# Fitting a minibinder to an arginine-rich surface

How does a small protein grip a surface crowded with charge? This site on ribosomal RNA small subunit methyltransferase E, from Bacillota, mixes arginines and acidic residues with a little nonpolar surface. Charged groups are comfortable in water, so a binder that covers them must compensate for the water it displaces.

All structures and binding effects here are computed predictions, not experimental measurements.

Target sequence: MRKIFTDFPIGGTFELSADDAHHVLVVLRHTVGDMIQVTDCTGATYECLITRMAGHSAFLTPTHKISEKKHTNGTVILAAGILKSDKFDWVIQKATELGVGTIVPVQMEHCVVKLNDARRKGRQERWQRLAMEAAKQCGRDDVPRIETVTDFSSLVEAYSHVRFVIPYEQETTPLTSVCSEIRTGDVLLCIGPEGGFARDTEIDYAEKNVSWCRTVSLGPRILRAETASLAALSIIMYERGFM

Starting binder, 94 residues: RREFDDEALRRMSREEFAELFEEAISEIAAENGGRVSAEDFYYVANEVFFYQFIDSDSGIFSLMDEIEDAFEEAGGDAERFLRRAREVLARYRR

Predicted starting complex, target first:
Amino acid sequence: MRKIFTDFPIGGTFELSADDAHHVLVVLRHTVGDMIQVTDCTGATYECLITRMAGHSAFLTPTHKISEKKHTNGTVILAAGILKSDKFDWVIQKATELGVGTIVPVQMEHCVVKLNDARRKGRQERWQRLAMEAAKQCGRDDVPRIETVTDFSSLVEAYSHVRFVIPYEQETTPLTSVCSEIRTGDVLLCIGPEGGFARDTEIDYAEKNVSWCRTVSLGPRILRAETASLAALSIIMYERGFM
Amino acid sequence: RREFDDEALRRMSREEFAELFEEAISEIAAENGGRVSAEDFYYVANEVFFYQFIDSDSGIFSLMDEIEDAFEEAGGDAERFLRRAREVLARYRR
């Protein structure tokens, strides 16, 4: 069921956005008197009554709170090398479905796609909207944050105290061997682009400058970057009890 | 800023998306001396093609890098951009 989000705390009667009103009224064919669940910016979910429709607008009145945002067992951060649009947009959507907390798009040395400042801004806005839509579609209570595009050295500098897990095709130590050390707290899964990691400026740099960094294997076959993102994220989420 | 009808967007053919995109860019250019900023370009692209971005079978993903290249090559000149964009979008219709 698609979730509806507001960017404000729900306190009284409010108007749905144009996009959400279309979904409720046209796609789902709801009318005045129907009940809709809405999650606000604080993570609280309310049962809301459709009290009025005007043209293509819908007005909702909360009747009671169903749930509140819980729980901080730490977040999973996906730091992913930027891919071509068809693959990176897919990674955004699927990582959202798997429950990722934050996505950091990283311009890495071997990225095929290179983004200037205007592209970085325009793409980040698209990715954030894709994450919002994916969160609605999969029934998440929250929307993952899509960070601004950064380079690899800046990623390491910003997250040097977060535990890094880096699937790297030259490694033989399986991801599952480190799972007991990352069941709680913040963890950063770092996935390279199509061209892989630069050994010296990325792998060795992270191992030297991140306080807890483990390079791991995802098995005996070479995975495409989008496959590696999904597989590694799924394993981590399962081991953390989020699946 | 031009608003887009989400219901209409959900029902459009690939040709109709290309025509709407061109129309929206042309409207901005007419108001701005034949020029289109990166901010306006991304607003139009992100709004017009949104439902295609979320549909993995749409094919628009594979062409968006080329549309961005065309915009940059045009240096903000809408007529030059649209000439190239039409070529790129012609392949989207398959």

Each variant is built on and compared with the parent, the best design so far. Target residues are marked as such; all others belong to the binder.

## The faces of binder helices 3 and 4

Variant 1. Y42 rests against target R119 and G122, E47 forms a salt bridge with target R129, and R10 has no stable contact. What do R10S, Y42D and E47W do?

Result: They are predicted to impair binding severely, leaving no reliable pose. Lost aromatic packing at 42 may contribute, but no substitution is isolated.

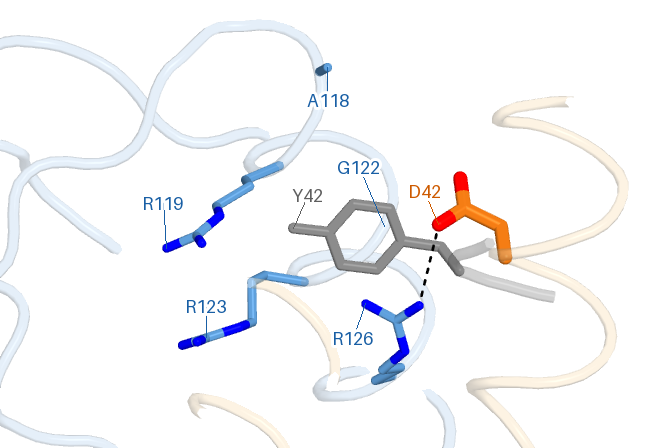
Y42D near target R119 and G122, with the old side chain gray, the new one orange and target residues blue. Dashes in these pictures mark polar contacts in a single prediction; a bond that most other predictions lack is treated as absent in the text.

Variant 2. E68 lies against target R119 and pairs with target R123, while E7 and R10 lack consistent partners. How do E7N, R10Y and E68Y fare?

Result: The variant is far inferior by the score, and its placement is uncertain. Removing an acid from between arginines is one plausible cause.

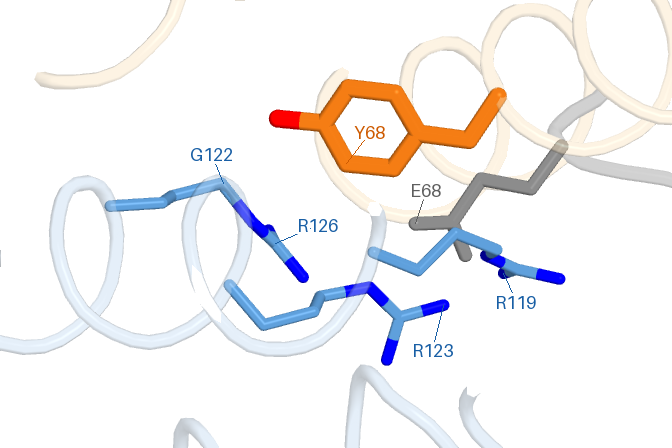
E68Y beside target R119, R123 and R126.

Variant 3. F53 meets target R126, F61 covers target D86 and D89, and D65 bonds with target S85 and R123. What follows from F53R, F61L and D65N?

Result: Predicted binding is greatly impaired, and no convincing complex emerges. Losing aromatic rings and adding positive charge near target arginines could both be costly.

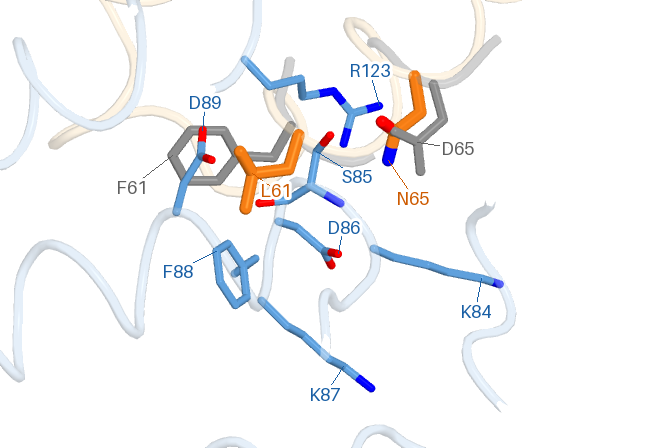
D65N and F61L near target S85, D86, D89 and R123, with the variant overlaid on the parent's pose.

Variant 4. N46 hydrogen-bonds to the backbone of target G122, I54 contacts target L130 and E133, and E72 bonds with target N116 and R119. What about N46M, I54K and E72R?

Result: By the score this is far inferior, with no dependable pose. The new positive charges may be repelled, and methionine cannot reproduce the amide's hydrogen bonding.

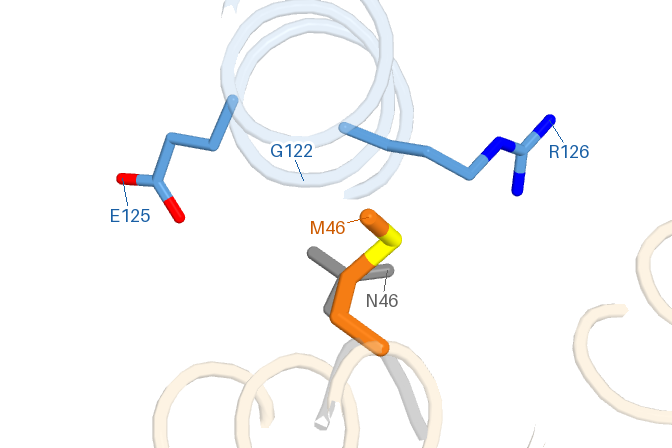
N46M near target G122, E125 and R126, with the variant overlaid on the parent's pose.

Variant 5. D6 and S58 have no regular partners, whereas E68 engages target R119 and R123. What happens with D6A, S58A and E68D?

Result: The set is predicted to impair binding. A6 and A58 only graze target D19 and D86, respectively. D68 keeps the salt bridge to target R123 but trades packing against target R119 for a backbone hydrogen bond, suggesting that reach matters alongside charge.

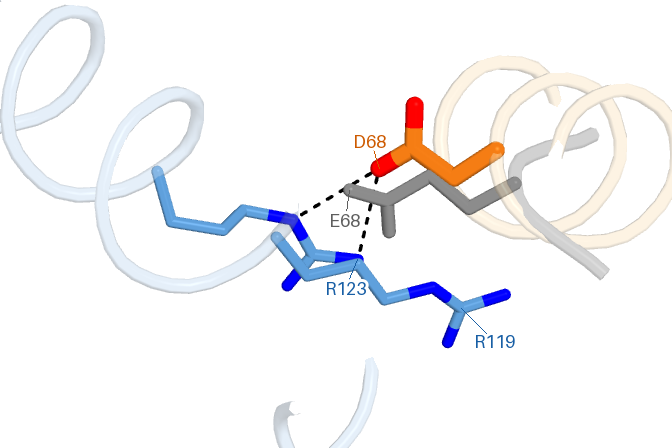
E68D with target R119 and R123.

## Around target R126, R129 and L130

Variant 6. The parent is still the starting design, where neither M64 nor V88 holds a target contact. Do M64I and V88L matter?

Result: They are predicted to improve binding, and both are carried forward. I64 brushes target S85 and R126, while L88 stays out of contact. E68 gains a salt bridge to target R126 but loses packing against target R119, and D65 adds backbone-mediated hydrogen bonds. The binder's helices may settle differently.

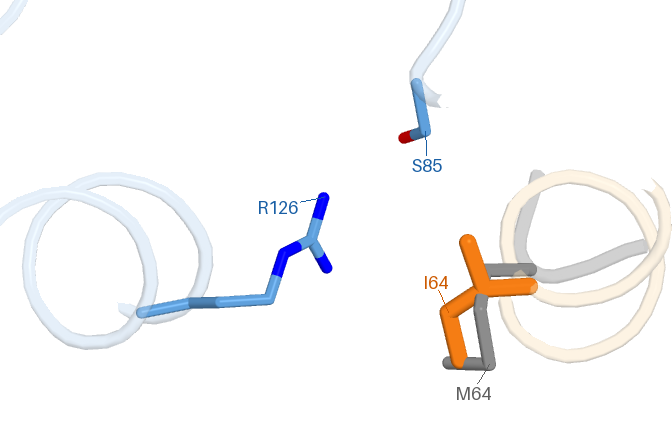
M64I beside target S85 and R126.

Variant 7. Y51 lacks a lasting contact, and I64 lightly meets target S85 and R126. How do Y51I and I64Q compare?

Result: This pair is inferior by the score. Q64 hydrogen-bonds to target R126, but F53 loses its packing there, as does F61 at target D86. Contacts gained here and elsewhere apparently fail to repay those losses.

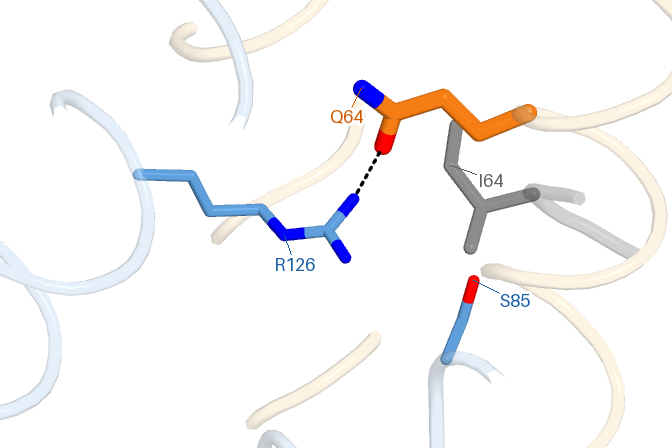
I64Q beside target S85 and R126.

Variant 8. In the current parent, I54 sits against target E133. What does I54L alone do?

Result: Predicted binding improves, and L54 joins the parent. It reaches target L130 as well as E133. F50 also meets target L130 and D6 pairs with target R129, although D65 loses hydrogen bonds. Moving the side chain's branch outward probably covers the nonpolar patch better.

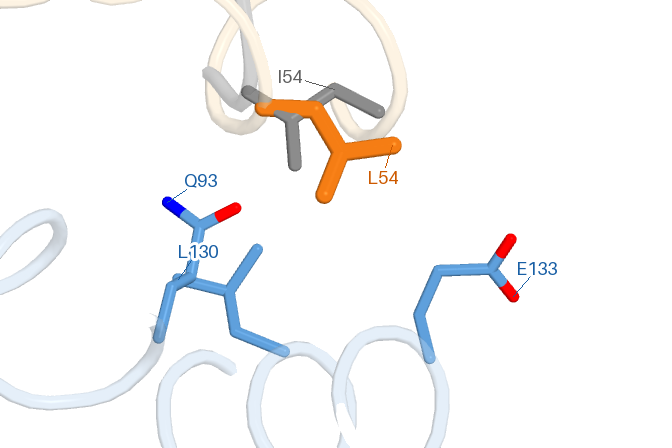
I54L near target Q93, L130 and E133, with the old binder overlaid on the new pose.

Variant 9. F50 spans target R129, L130 and E133, F53 leans on target R126, and E72 bonds with target N116 and R119. What comes of F50W, F53Y and E72W?

Result: A large impairment of binding is predicted. Y53 adds a hydrogen bond to target R126, but W50 retains only target R129, and W72 exchanges polar bonds for packing against target A118 and R119. Tryptophan may fit poorly at either position.

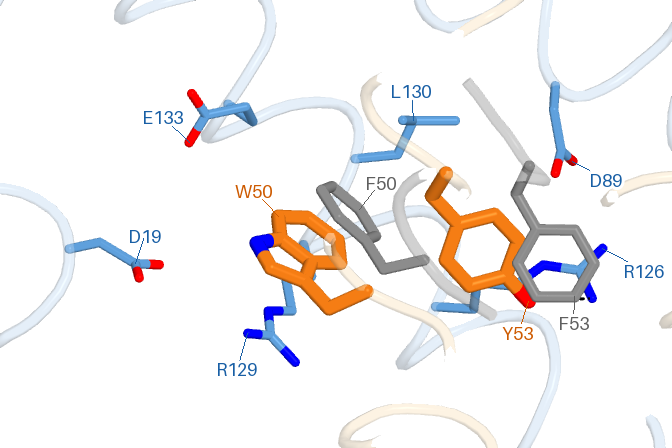
F50W and F53Y among target R126, R129, L130 and E133.

Variant 10. E47 pairs with target R129, while F17 and R80 make no persistent contact. What is the effect of F17R, E47N and R80A?

Result: The variant is superior by the score and becomes the parent. N47 hydrogen-bonds to target R129, S56 gains a hydrogen bond to target D86, and E68 regains packing against target R119. R17 and A80 remain out of contact. The contacts do not reveal which substitution helps.

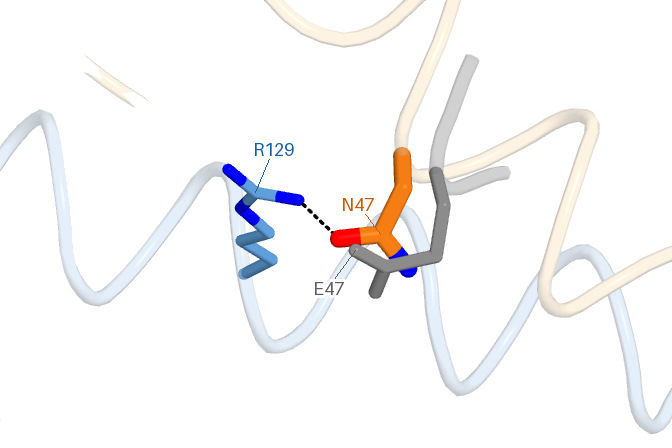
E47N beside target R129.

Variant 11. F50 still covers target R129, L130 and E133, and E72 holds target N116 and R119. How does F50W fare with E72S?

Result: Modelled binding is severely impaired, with no trustworthy pose. As in variant 9, either the larger ring or the missing acid could be responsible.

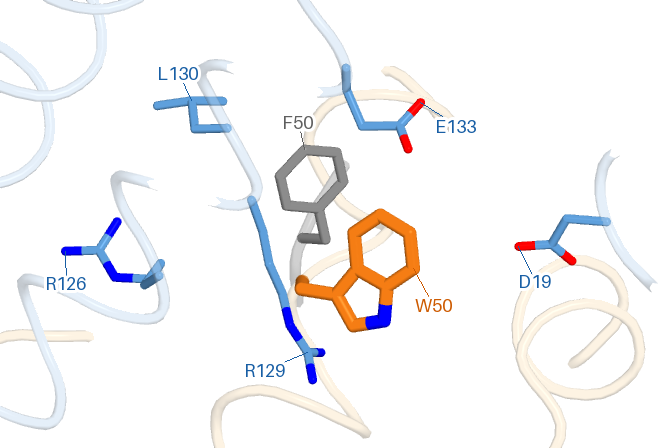
F50W near target R129, L130 and E133.

## The acids facing target R119 and R123

Variant 12. D69 forms a salt bridge with target R119. What does lengthening it through D69E do?

Result: Predicted binding is essentially unchanged, and the parent keeps D69. E69 only skims target R119, so this salt bridge appears dispensable.

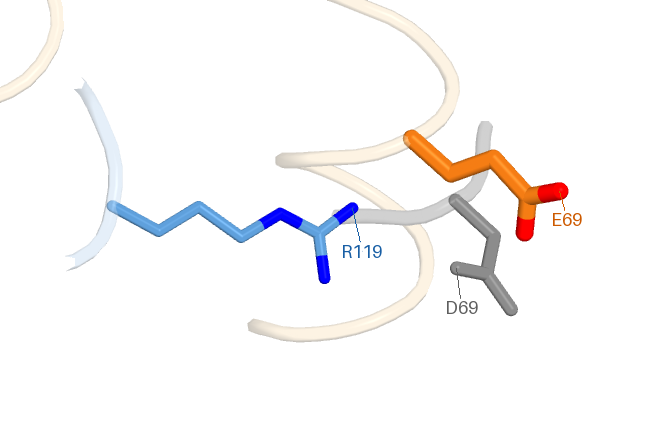
D69E beside target R119.

Variant 13. N47 hydrogen-bonds to target R129, and E68 now forms salt bridges with target R119 and R123. What do N47E and E68I bring?

Result: The combination is far inferior by the score. E47 restores its salt bridge to target R129, while I68 merely rests against target R119. Lost charge pairing at 68 probably costs, though the reversion at 47 may too.

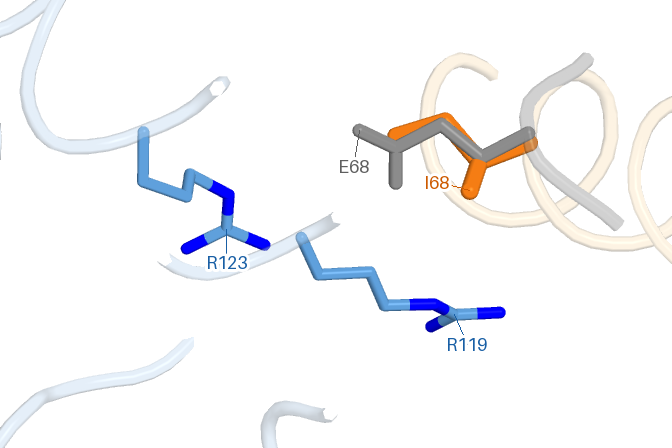
E68I with target R119 and R123.

Variant 14. E68 pairs with target R119 and R123, and D69 with target R119. What if they swap lengths through E68D and D69E?

Result: The swap is predicted to impair binding greatly. D68 pairs only with target R123, E69 scarcely reaches target R119, and N47 and S56 lose their hydrogen bonds. Since D69E alone changes little, shortening 68 is the likely cause, perhaps aggravated by its neighbor.

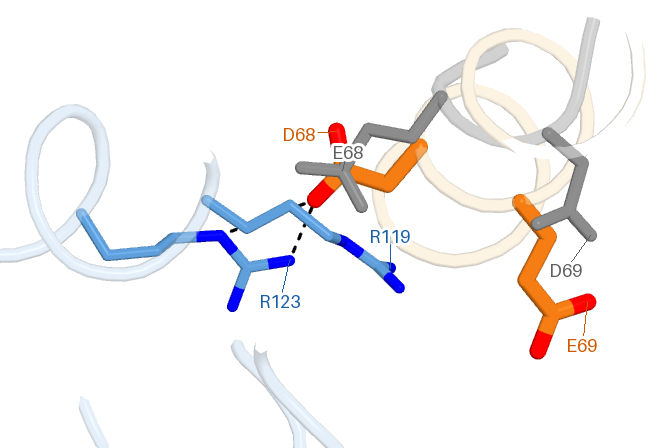
E68D and D69E with target R119 and R123.

## Across the center and rim

Variant 15. E7 touches target V27, N46 contacts target G122 and R126, and E72 bonds with target N116 and R119. Where do E7R, N46R and E72Q lead?

Result: The design is far inferior by the score and cannot be placed reliably. Each substitution makes the binder more positive, which plausibly disfavors an arginine-rich site.

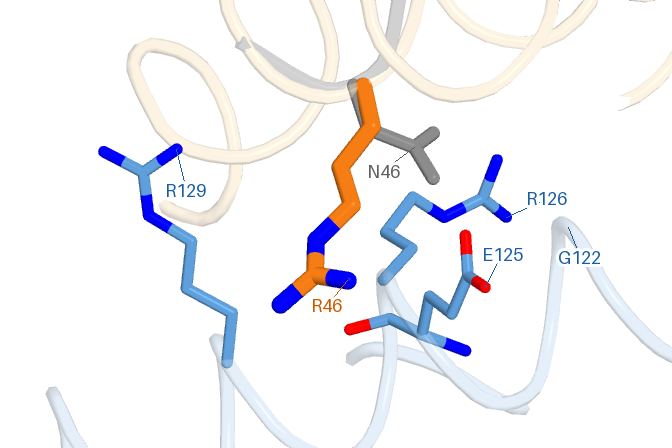
N46R near target G122, E125, R126 and R129, with the variant overlaid on the parent's pose.

Variant 16. N47 bonds to target R129, and F61 lies over target S85, D86 and D89. What happens with N47W and F61H?

Result: The variant is about level by the score, so the parent stays. W47 lies against target R129, and H61 preserves the ring's contacts while hydrogen-bonding to target D89. Both positions seem tolerant, although opposing effects could cancel.

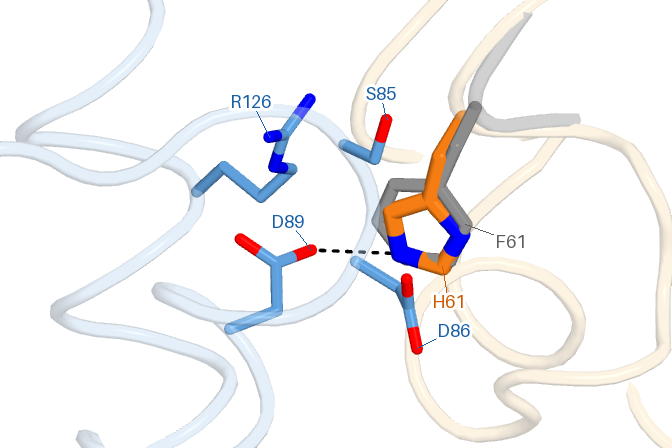
F61H near target S85, D86 and D89.

Variant 17. D6 pairs with target R129 but sits near the like-charged target D19, and E72 bonds with target N116 and R119. How do D6F and E72D perform?

Result: Predicted binding is strongly impaired. D72 keeps its partners, but F6 hardly meets target R129. S56 loses target D86, and E68 loses its salt bridge to target R119. Either substitution might shift the wider interface.

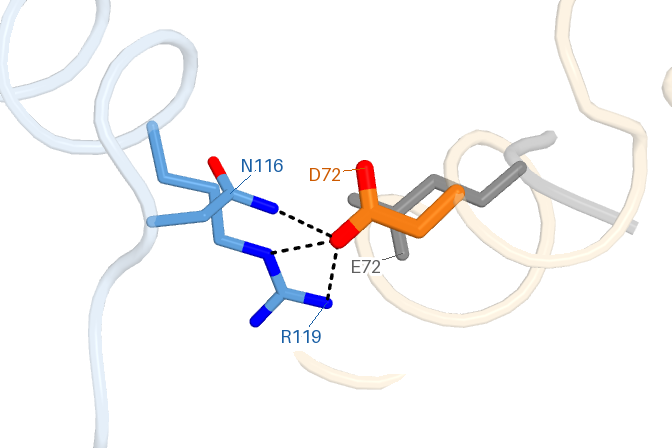
E72D beside target N116 and R119.

Variant 18. F53 presses against target R126, and L54 against target L130 and E133. What do F53E and L54H change?

Result: They are predicted to impair binding sharply. E53 finds no stable partner, H54 only brushes target Q93 and E133, and neighboring contacts rearrange. This region seems to need nonpolar packing more than another acid.

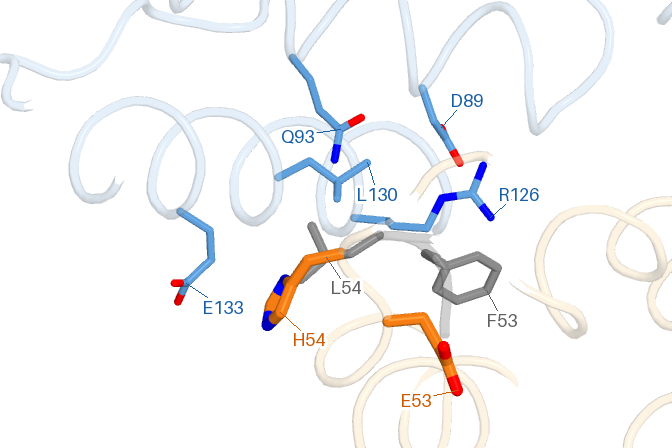
L54H and F53E near target Q93, R126, L130 and E133.

## The whole interface

The best design is variant 10, far superior to the start by the score and with a confidently predicted interface. It carries F17R, E47N, I54L, M64I, R80A and V88L.

Final sequence: RREFDDEALRRMSREERAELFEEAISEIAAENGGRVSAEDFYYVANNVFFYQFLDSDSGIFSLIDEIEDAFEEAGGDAEAFLRRARELLARYRR

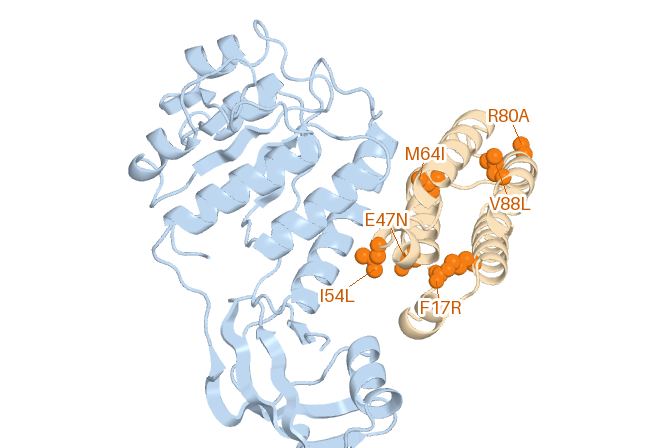
The final complex, with the target pale blue, the binder pale orange and side chains that differ from the start as orange spheres.

The predictions favor a nonpolar center on helix 3, with F50 and L54 over target L130 and E133, and F53 against target R126. Leucine at 54 is the only benefit isolated by a single substitution. Nearby, Y42 supplies aromatic packing and N46 a hydrogen bond to the target backbone.

On helix 4, they favor acids at 65, 68 and 72 facing target R119 and R123, especially the reach of glutamate at 68. A ring at 61 and a nonpolar residue at 64 suit the region around target S85, while 47 and 69 appear more permissive.

With the caution that most substitutions come in groups, the predictions argue against shortening or neutralizing E68 and E72, enlarging F50 to tryptophan, placing polar residues at 53 and 54, and adding positive charge opposite the target's arginines.